Scientist: The target is the Vps53 C-terminal domain-containing protein from Syncephalis pseudoplumigaleata, and the binder is a nanobody. Both are numbered sequentially along the chains shown.
Target: MNQRYYRSFCDQFAETFIQLLDMWTGRIKRLSSMGAKQLLADIAYLRRVLLDLPSLDDTSTPPKGPSMTYTKLVQEGLDRIEACFRLVDLEANHALVEAYAQQVPTPSMVGFQRVLELKVGSAIAEDIAGEGSSHLLFMPIRV
Starting nanobody, our first working design: DVQLVESGGGLVQPGGSLRLSCAASESISDSDHMAWYRQGPGEQRELVAVIWGDGYIYYADSVKGRFTISRDNAKNMVYLLMSNLRPEDTAVYYCNRYSGQPWGQGTQVTVSS

Computed backbone of the complex, before any changes:
């Protein structure tokens, strides 16, 4: 009973957290190439944390692990967020269109426009700063 | 302020190996996330690897499978073992807290025939 409530909490937490992360990263207008790579590193860390979260209270032998539904929620949500930042360094040509279509689970014209806006912002940030922004919202050391 | 001093760089042939060291002036703990960066000639500084306080590790795609980051909190050390080095790995390598400032002097790694 308590374990079922805990897993329900994990579902709601992960969904809400990924929604907030998507909103916050979606507001980024200027992010250097180094900043994009640091964001990807942070998301990789968060992915591991979120996937382990349902198992923190698991005493089963063998451990049950997260459900397939929970795993899909986390992986697909974070993959969508990451896709735009992985594409920042690619040339703006036909290969970028193909890469976007292959790497993003639900491709859209709005999503692709977002990638193009990030690429413009990345070039501006590198011209201004001379080095990338390292400020990442979800690093554990900030909380 | 923690000061970080990089060492272990040098000249090495392609395919060779080097181990970089990073000595911290104060204790590093499980709450400290440490990283290696590099800056090649005429290039922007880039992230190479991160080791989180809990031991989780992230590598940039360009070095994955060739480089190994590690830490020894008891000795206040962070390491970067570089294997199968290529000319494009030529750079000044910096150690820092992940997203930290300021930057140290770095250690030069040159991969050349």
């Amino acid at each position: 009973m308590n374990q079922r409530y805990y897993r329900s909490f994990c579902d709601q937490f992960a969904e809400t957290f990924i929604q907030l992360l998507d909103m916050w990263t979606g507001r980024i207008k200027r992010l250097s190439s180094m900043g994009a790579k640091q964001l990807l590193a942070d998301i990789a860390y968060l992915r591991r944390v979120l996937l382990d979260l349902p198992s923190l209270d698991d005493t089963s032998t063998p451990p049950k692990g997260p459900s397939m539904t929970y795993t899909k929620l986390v992986q697909e949500g974070l993959d969508r967020i990451e896709a735009c930042f992985r594409l920042v360094d690619l040339e703006a040509n036909h290969a970028l269109v193909e890469a976007y279509a292959q790497q993003v689970p639900t491709p859209s014209m709005v999503g692709f426009q977002r990638v193009l806006e990030l690429k413009v912002g990345s070039a501006i940030a590198e011209d201004i700063a001379g080095e990338g922004s390292s400020h990442l919202l979800f690093m554990p050391i900030r909380v | 302020d923690v000061q970080l001093v990089e060492s272990g760089g040098g000249l090495v042939q392609p395919g060779g190996s080097l181990r970089l060291s990073c000595a911290a002036s104060e204790s590093i703990s499980d709450s400290d996330h440490m990283a290696w960066y590099r800056q090649g000639p005429g290039e922007q500084r880039e992230l190479v690897a991160v080791i989180w306080g809990d031991g989780y590790i992230y590598y940039a795609d360009s070095v994955k499978g060739r480089f190994t980051i590690s830490r020894d909190n008891a000795k206040n050390m962070v390491y970067l073992l570089m294997s199968n080095l290529r000319p494009e790995d030529t750079a000044v390598y910096y150690c820092n807290r992940y997203s930290g400032q300021p930057w140290g002097q770095g250690t030069q790694v040159t991969v050349s025939s």
Structures and outcomes here are computed by structure prediction; nobody has measured this binding. The first step is S31P/D54G/Y98K. What do the old residues touch?

Colleague: Binder Ser31, in CDR1, has no steady contact. Asp54, in CDR2, hydrogen-bonds and packs against the target's Tyr45 and forms a salt bridge with its Arg48. Tyr98, in CDR3, packs on the target's Gln38 and Asp42, hydrogen-bonding to Asp42 and to the backbone of Gln38. The triple mutant is predicted to destabilize the complex strongly, so the working design stays as it is. The model finds no reliable placement for it, so there are no new contacts to read. One likely factor is that glycine has no side chain with which to hold Arg48, but the three mutations can't be separated.

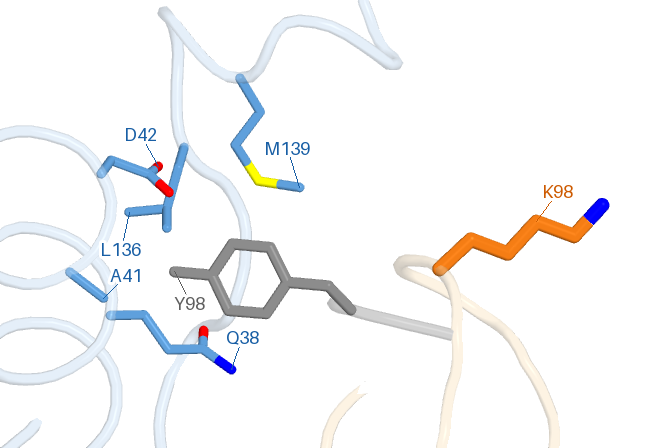
Close-up of Y98K, the variant laid onto the earlier pose, with the old side chain gray, the new one orange and target residues Gln38, Ala41, Asp42, Leu136 and Met139 blue. Each close-up shows one of several predicted models, with close polar atoms joined by dashes; the text counts only contacts that most of the models share.

Scientist: Next is H33V/D54E/Y98S. Glutamate keeps the negative charge at 54, and serine keeps a hydroxyl at 98. His33, in CDR1, has no steady contact with the target. How does it fare?

Colleague: Predicted affinity is far lower, and nothing is carried forward. Again the variant has no trustworthy pose. Serine lacks tyrosine's ring, which probably costs packing on the target's Gln38 and Asp42. Glutamate is longer than aspartate, so keeping the charge may not be enough.

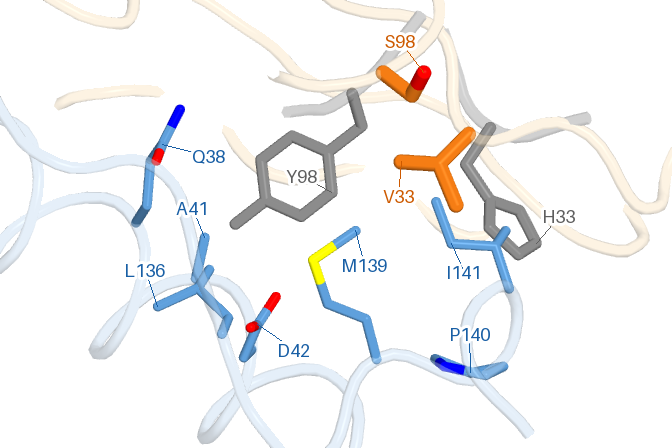
Close-up of Y98S and H33V, the variant laid onto the earlier pose, with target residues Gln38, Ala41, Asp42, Leu136, Met139, Pro140 and Ile141.

Scientist: The third step stays within CDR2: W52H/Y56D/Y58F. What is at stake there?

Colleague: Three aromatic residues lying against a helical stretch of the target. Binder Trp52 packs on Ala41 and Tyr45. Tyr56 packs on Ala44, Tyr45 and Arg48 and hydrogen-bonds to the backbone of Ala44. Tyr58 packs on Leu40, Ala41 and Ala44. With all three changed, the complex is predicted to be strongly destabilized, and the mutations are dropped. No dependable interface emerges. Aspartate is small and charged, so it probably can't replace tyrosine's packing at 56. Y58F is the mildest of the three, but this step doesn't test it alone.

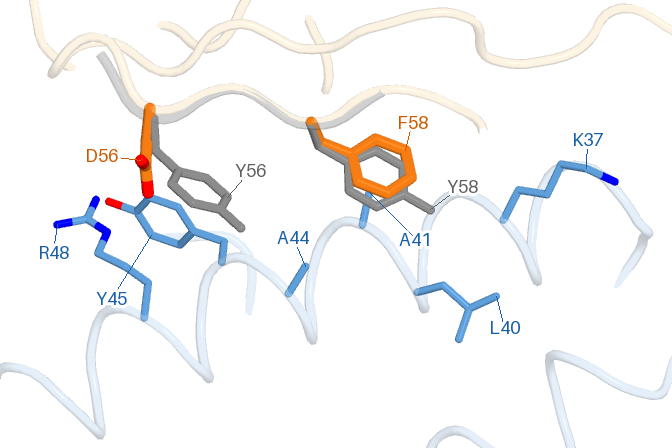
Close-up of Y56D and Y58F, the variant laid onto the earlier pose, with target residues Lys37, Leu40, Ala41, Ala44, Tyr45 and Arg48.

Scientist: Now D54G/Y98D/S99N. Asp54 and Tyr98 have the contacts you described; what about Ser99?

Colleague: Ser99, in CDR3, only grazes the target's Gln38. This mutant is predicted to destabilize the complex, plainly though less drastically than the earlier ones, and the working design is kept. Here the model moves the nanobody elsewhere. Binder Asp98 now hydrogen-bonds to the target's Ser67 and Thr69 and to the backbones of Met68 and Thr69, also packing on Thr69. The backbone of Gly54 hydrogen-bonds to Glu15 and Gln19, and Asn99 lightly touches Arg4. A negative charge at 98 probably sits poorly beside the target's Asp42, which may favor the move.

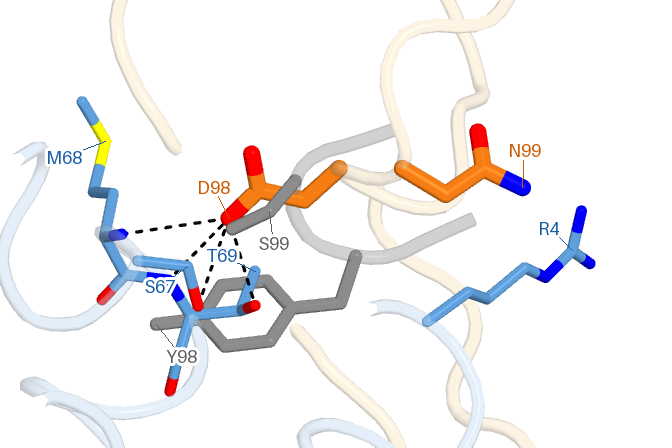
Close-up of Y98D and S99N, the old binder laid onto the new pose, with target residues Arg4, Ser67, Met68 and Thr69.

Scientist: What if the side chains become smaller and greasier, with W52V/Y98L/S99A?

Colleague: That replaces Trp52 on Ala41 and Tyr45, Tyr98 on Gln38 and Asp42, and the lightly placed Ser99. The prediction is a much weaker complex, so the working design is unchanged. No pose can be relied on. Leucine can't make the side-chain hydrogen bonds that Tyr98 makes, a likely part of the loss.

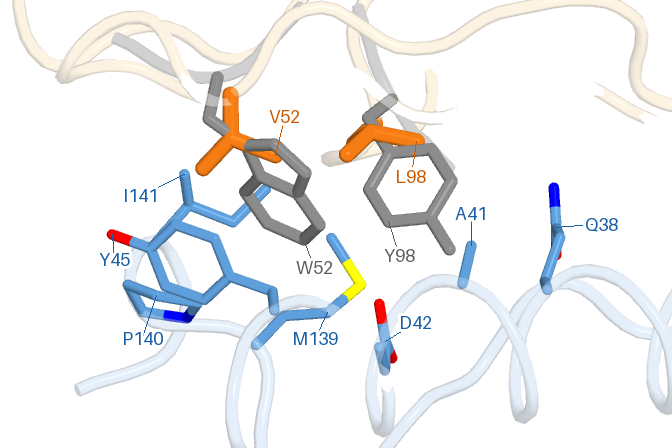
Close-up of Y98L and W52V, the variant laid onto the earlier pose, with target residues Gln38, Ala41, Asp42, Tyr45, Met139, Pro140 and Ile141.

Scientist: D54R/Y58W/S99N reverses the charge at 54, where aspartate pairs with the target's Arg48. It also enlarges the ring at 58, over Leu40, Ala41 and Ala44.

Colleague: Predicted affinity drops sharply, and none of it is kept. The new contacts can't be assigned. Arginine at 54 would put like charges together near the target's Arg48, which probably hurts. Whether the larger Trp58 also does harm is left open.

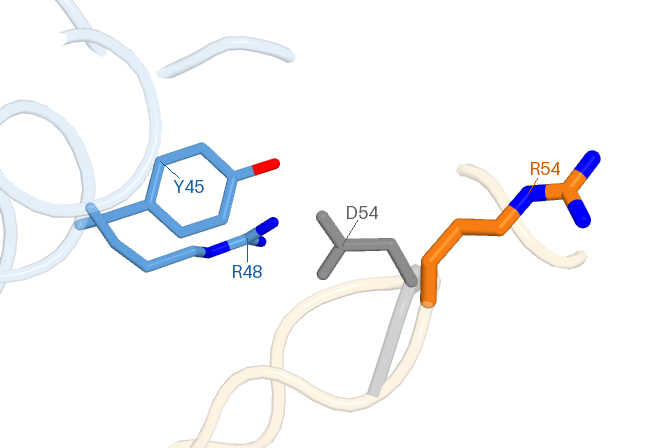
Close-up of D54R, the variant laid onto the earlier pose, with target residues Tyr45 and Arg48.

Scientist: The next step, W52Y/D54Q/Y56W, keeps rings at 52 and 56 and a polar group at 54. Are those substitutes close enough?

Colleague: Not by this prediction. The old trio covers the target's Ala41, Ala44, Tyr45 and Arg48, and replacing it is modelled as strongly destabilizing. The working design stands, and the variant has no clear binding mode. Glutamine is neutral, so it can't form a salt bridge with Arg48; that may contribute. The result also suggests that aromatic character alone doesn't guarantee a fit.

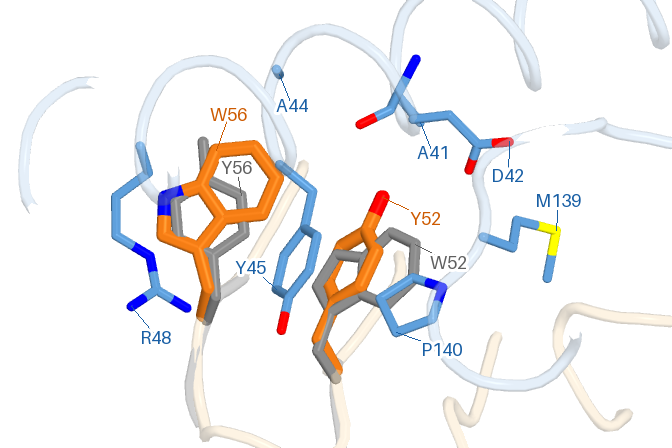
Close-up of Y56W and W52Y, the variant laid onto the earlier pose, with target residues Ala41, Asp42, Ala44, Tyr45, Arg48, Met139 and Pro140.

Scientist: And H33Y/D54K/Y98H? His33 has no steady contact, while Asp54 and Tyr98 have theirs with Tyr45 and Arg48, and with Gln38 and Asp42.

Colleague: The complex is again expected to be far less stable, so these mutations are discarded. The model can't place the mutant with confidence. Lysine, like arginine, brings a positive charge towards the target's Arg48, a plausible source of repulsion.

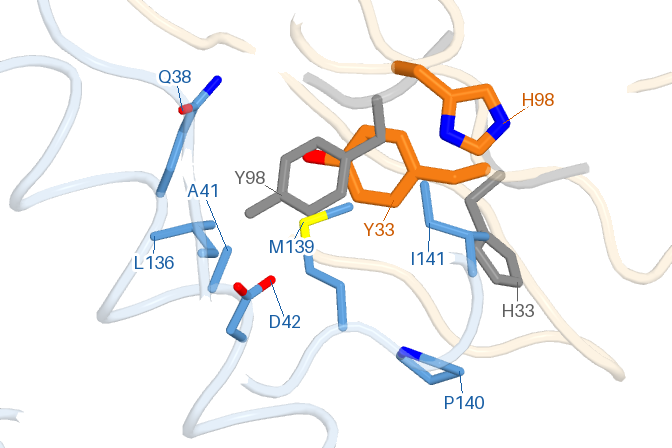
Close-up of Y98H and H33Y, the variant laid onto the earlier pose, with target residues Gln38, Ala41, Asp42, Leu136, Met139, Pro140 and Ile141.

Scientist: Y58F/S99R removes a hydroxyl in CDR2 and adds a long, positive side chain in CDR3. Tyr58 packs on the target's Leu40, Ala41 and Ala44; Ser99 just brushes Gln38. Which way does it go?

Colleague: This pair is predicted to stabilize the complex, and both mutations enter the working design. Phe58 keeps all three of Tyr58's packing contacts. Arg99 packs on the target's Gln38 and forms a salt bridge with Asp42. Binder Glu46, an unmutated framework residue, also gains a salt bridge with the target's Lys37. The likeliest reason is arginine's charge complementing Asp42, though the pair isn't split.

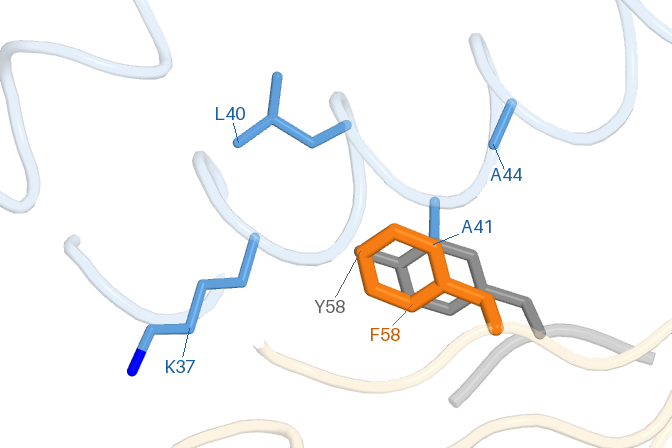
Close-up of Y58F, with target residues Lys37, Leu40, Ala41 and Ala44.

Scientist: From that design, Y98N/R99T changes both CDR3 contact residues. Tyr98 still holds Gln38 and Asp42, and Arg99 has its new contacts with the same two.

Colleague: Predicted affinity is much lower, so Tyr98 and Arg99 remain. The nanobody shifts to a different pose, where Asn98 hydrogen-bonds to and packs on the target's Lys37, and Thr99 packs on Asp89, Leu90 and Glu91. Threonine has no charge to pair with Asp42, and asparagine has no ring, so the original site probably loses much of its hold.

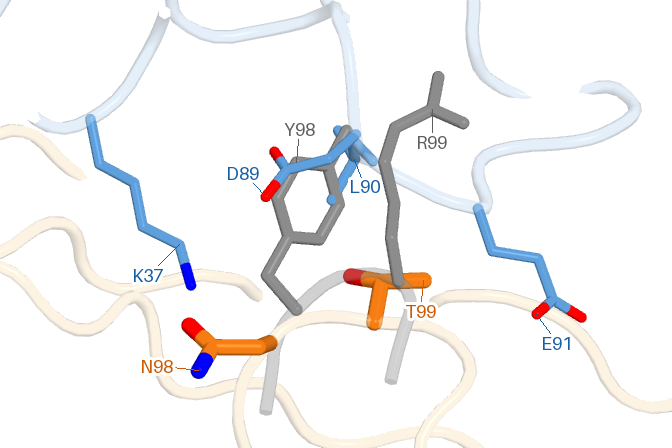
Close-up of R99T and Y98N, the old binder laid onto the new pose, with target residues Lys37, Asp89, Leu90 and Glu91.

Scientist: Y56P/F58M/Y98I takes out three rings at once: 56 over Ala44, Tyr45 and Arg48, 58 over Leu40, Ala41 and Ala44, and 98 over Gln38 and Asp42.

Colleague: The model expects severe destabilization, and the working design keeps all three rings. It offers no usable pose for the mutant. Losing that much aromatic surface is a reasonable explanation, without saying which position matters most.

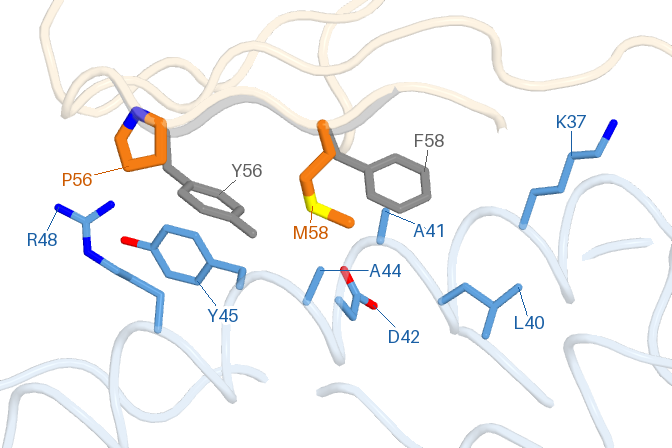
Close-up of F58M and Y56P, the variant laid onto the earlier pose, with target residues Lys37, Leu40, Ala41, Asp42, Ala44, Tyr45 and Arg48.

Scientist: W52L/R99I swaps in two aliphatic side chains. Trp52 lies on Ala41 and Tyr45; Arg99 pairs with Asp42 and packs on Gln38. Does bulk without charge suffice at 99?

Colleague: It doesn't appear to, though W52L clouds the answer. The double mutant is predicted to bind far more weakly and is set aside, with no firm placement. Isoleucine can't form the salt bridge with the target's Asp42, probably one cost.

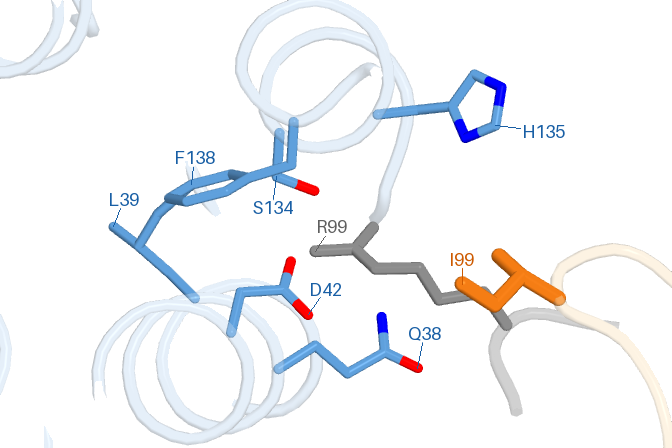
Close-up of R99I, the variant laid onto the earlier pose, with target residues Gln38, Leu39, Asp42, Ser134, His135 and Phe138.

Scientist: Y56F/Q101H/P102E is next. Tyr56 packs on Ala44, Tyr45 and Arg48 and hydrogen-bonds to Ala44's backbone. Do Gln101 and Pro102 touch anything?

Colleague: Neither CDR3 residue has a steady target contact. Predicted affinity is higher with this triple mutation, and all three changes are carried forward. Phe56 retains the packing on Ala44, Tyr45 and Arg48 but gives up the hydrogen bond, while His101 and Glu102 still make no steady contact. The contacts therefore don't explain the gain; they show only that the ring's packing survives without the hydroxyl.

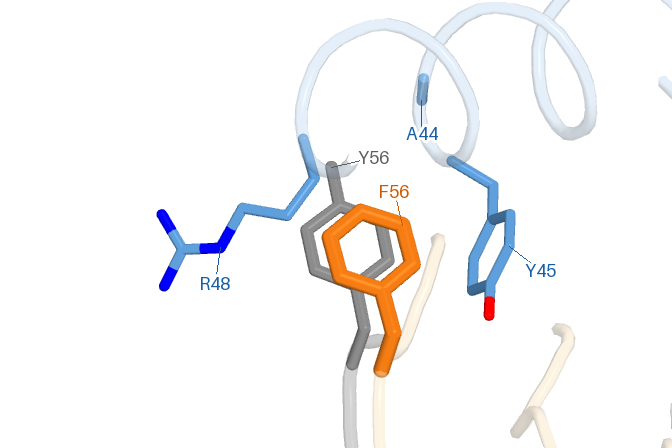
Close-up of Y56F, with target residues Ala44, Tyr45 and Arg48.

Scientist: Now F58L/R99Q: leucine for the ring over Leu40, Ala41 and Ala44, and a polar but neutral side chain for the arginine at Asp42 and Gln38.

Colleague: Strong destabilization is predicted, so Phe58 and Arg99 stay. No convincing pose comes back. Glutamine is polar but uncharged, so the salt bridge with Asp42 is unavailable, a probable contributor alongside the lost ring.

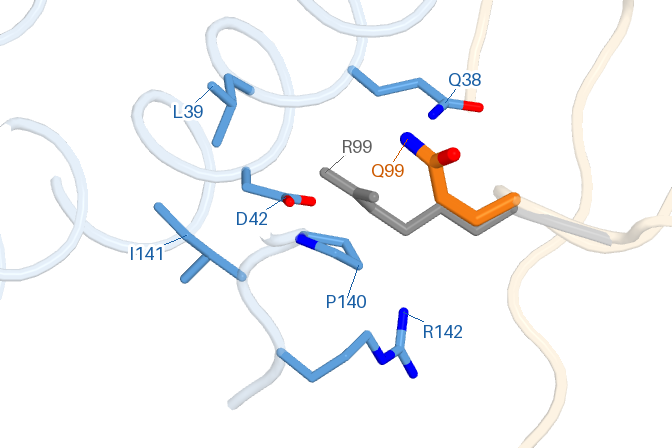
Close-up of R99Q, the variant laid onto the earlier pose, with target residues Gln38, Leu39, Asp42, Pro140, Ile141 and Arg142.

Scientist: And W52V/F58V/R99I, which touches the contacts with Ala41 and Tyr45, with Leu40, Ala41 and Ala44, and with Gln38 and Asp42?

Colleague: Predicted affinity falls heavily, and the working design is retained. The mutant's interface can't be resolved. Two valines offer much less surface than Trp52 and Phe58, and isoleucine lacks arginine's charge; together these losses plausibly account for the result.

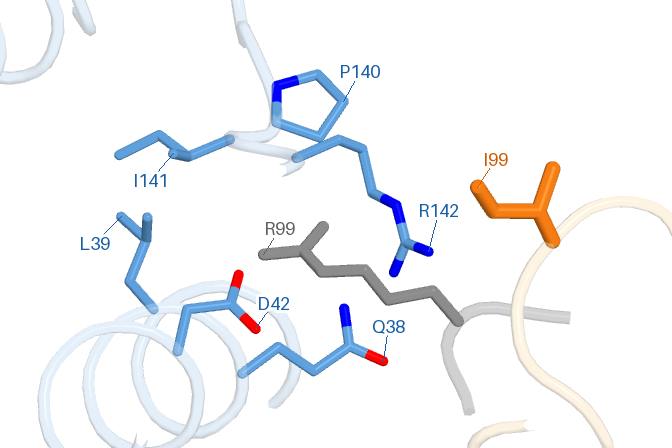
Close-up of R99I, the variant laid onto the earlier pose, with target residues Gln38, Leu39, Asp42, Pro140, Ile141 and Arg142.

Scientist: Where does that leave the working design?

Colleague: The best design overall is the one from the Y56F/Q101H/P102E step, which also carries Y58F/S99R. It is predicted to bind far better than the start, though confidence in its modelled interface is only moderate.
Final nanobody: DVQLVESGGGLVQPGGSLRLSCAASESISDSDHMAWYRQGPGEQRELVAVIWGDGFIFYADSVKGRFTISRDNAKNMVYLLMSNLRPEDTAVYYCNRYRGHEWGQGTQVTVSS

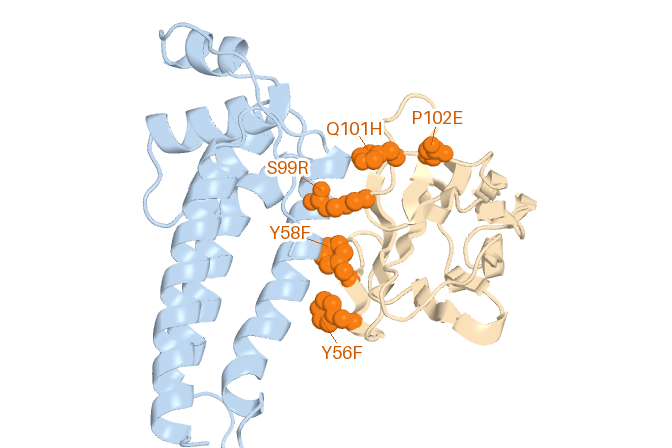
The whole final complex, with the target pale blue, the binder pale orange and the side chains that differ from the start as orange spheres.

Scientist: So what does this target want from a binder?

Colleague: The predictions favor a nanobody that lays aromatic side chains along the target's helical surface from Met34 to Arg48 and places charges at specific points. In CDR2, they favor tryptophan at 52, over Ala41 and Tyr45; histidine, valine, tyrosine and leucine all appear only in losing combinations. Phenylalanine suits 56 and 58, where packing seems to matter more than a hydroxyl. Aspartate at 54 is worth keeping for Tyr45: glycine, glutamate, glutamine, lysine and arginine all come with losses, and positive charges there risk repelling Arg48.

In CDR3, Tyr98 combines a ring with hydrogen bonds to Gln38 and Asp42, and none of its seven replacements appears in a winning step. Arginine at 99 complements Asp42, whereas neutral residues there accompany losses. Framework residues help too: Tyr37 reaches Met34 and Gln38, Leu47 packs on Lys37 and Gln38, and Glu46 pairs with Lys37.

What to avoid, then, is trimming the rings, neutralizing Arg99 or reversing the charge at 54. The doubt is that every step combines mutations, so no single position's contribution is isolated, and the roles of 31, 33, 101 and 102 remain unclear.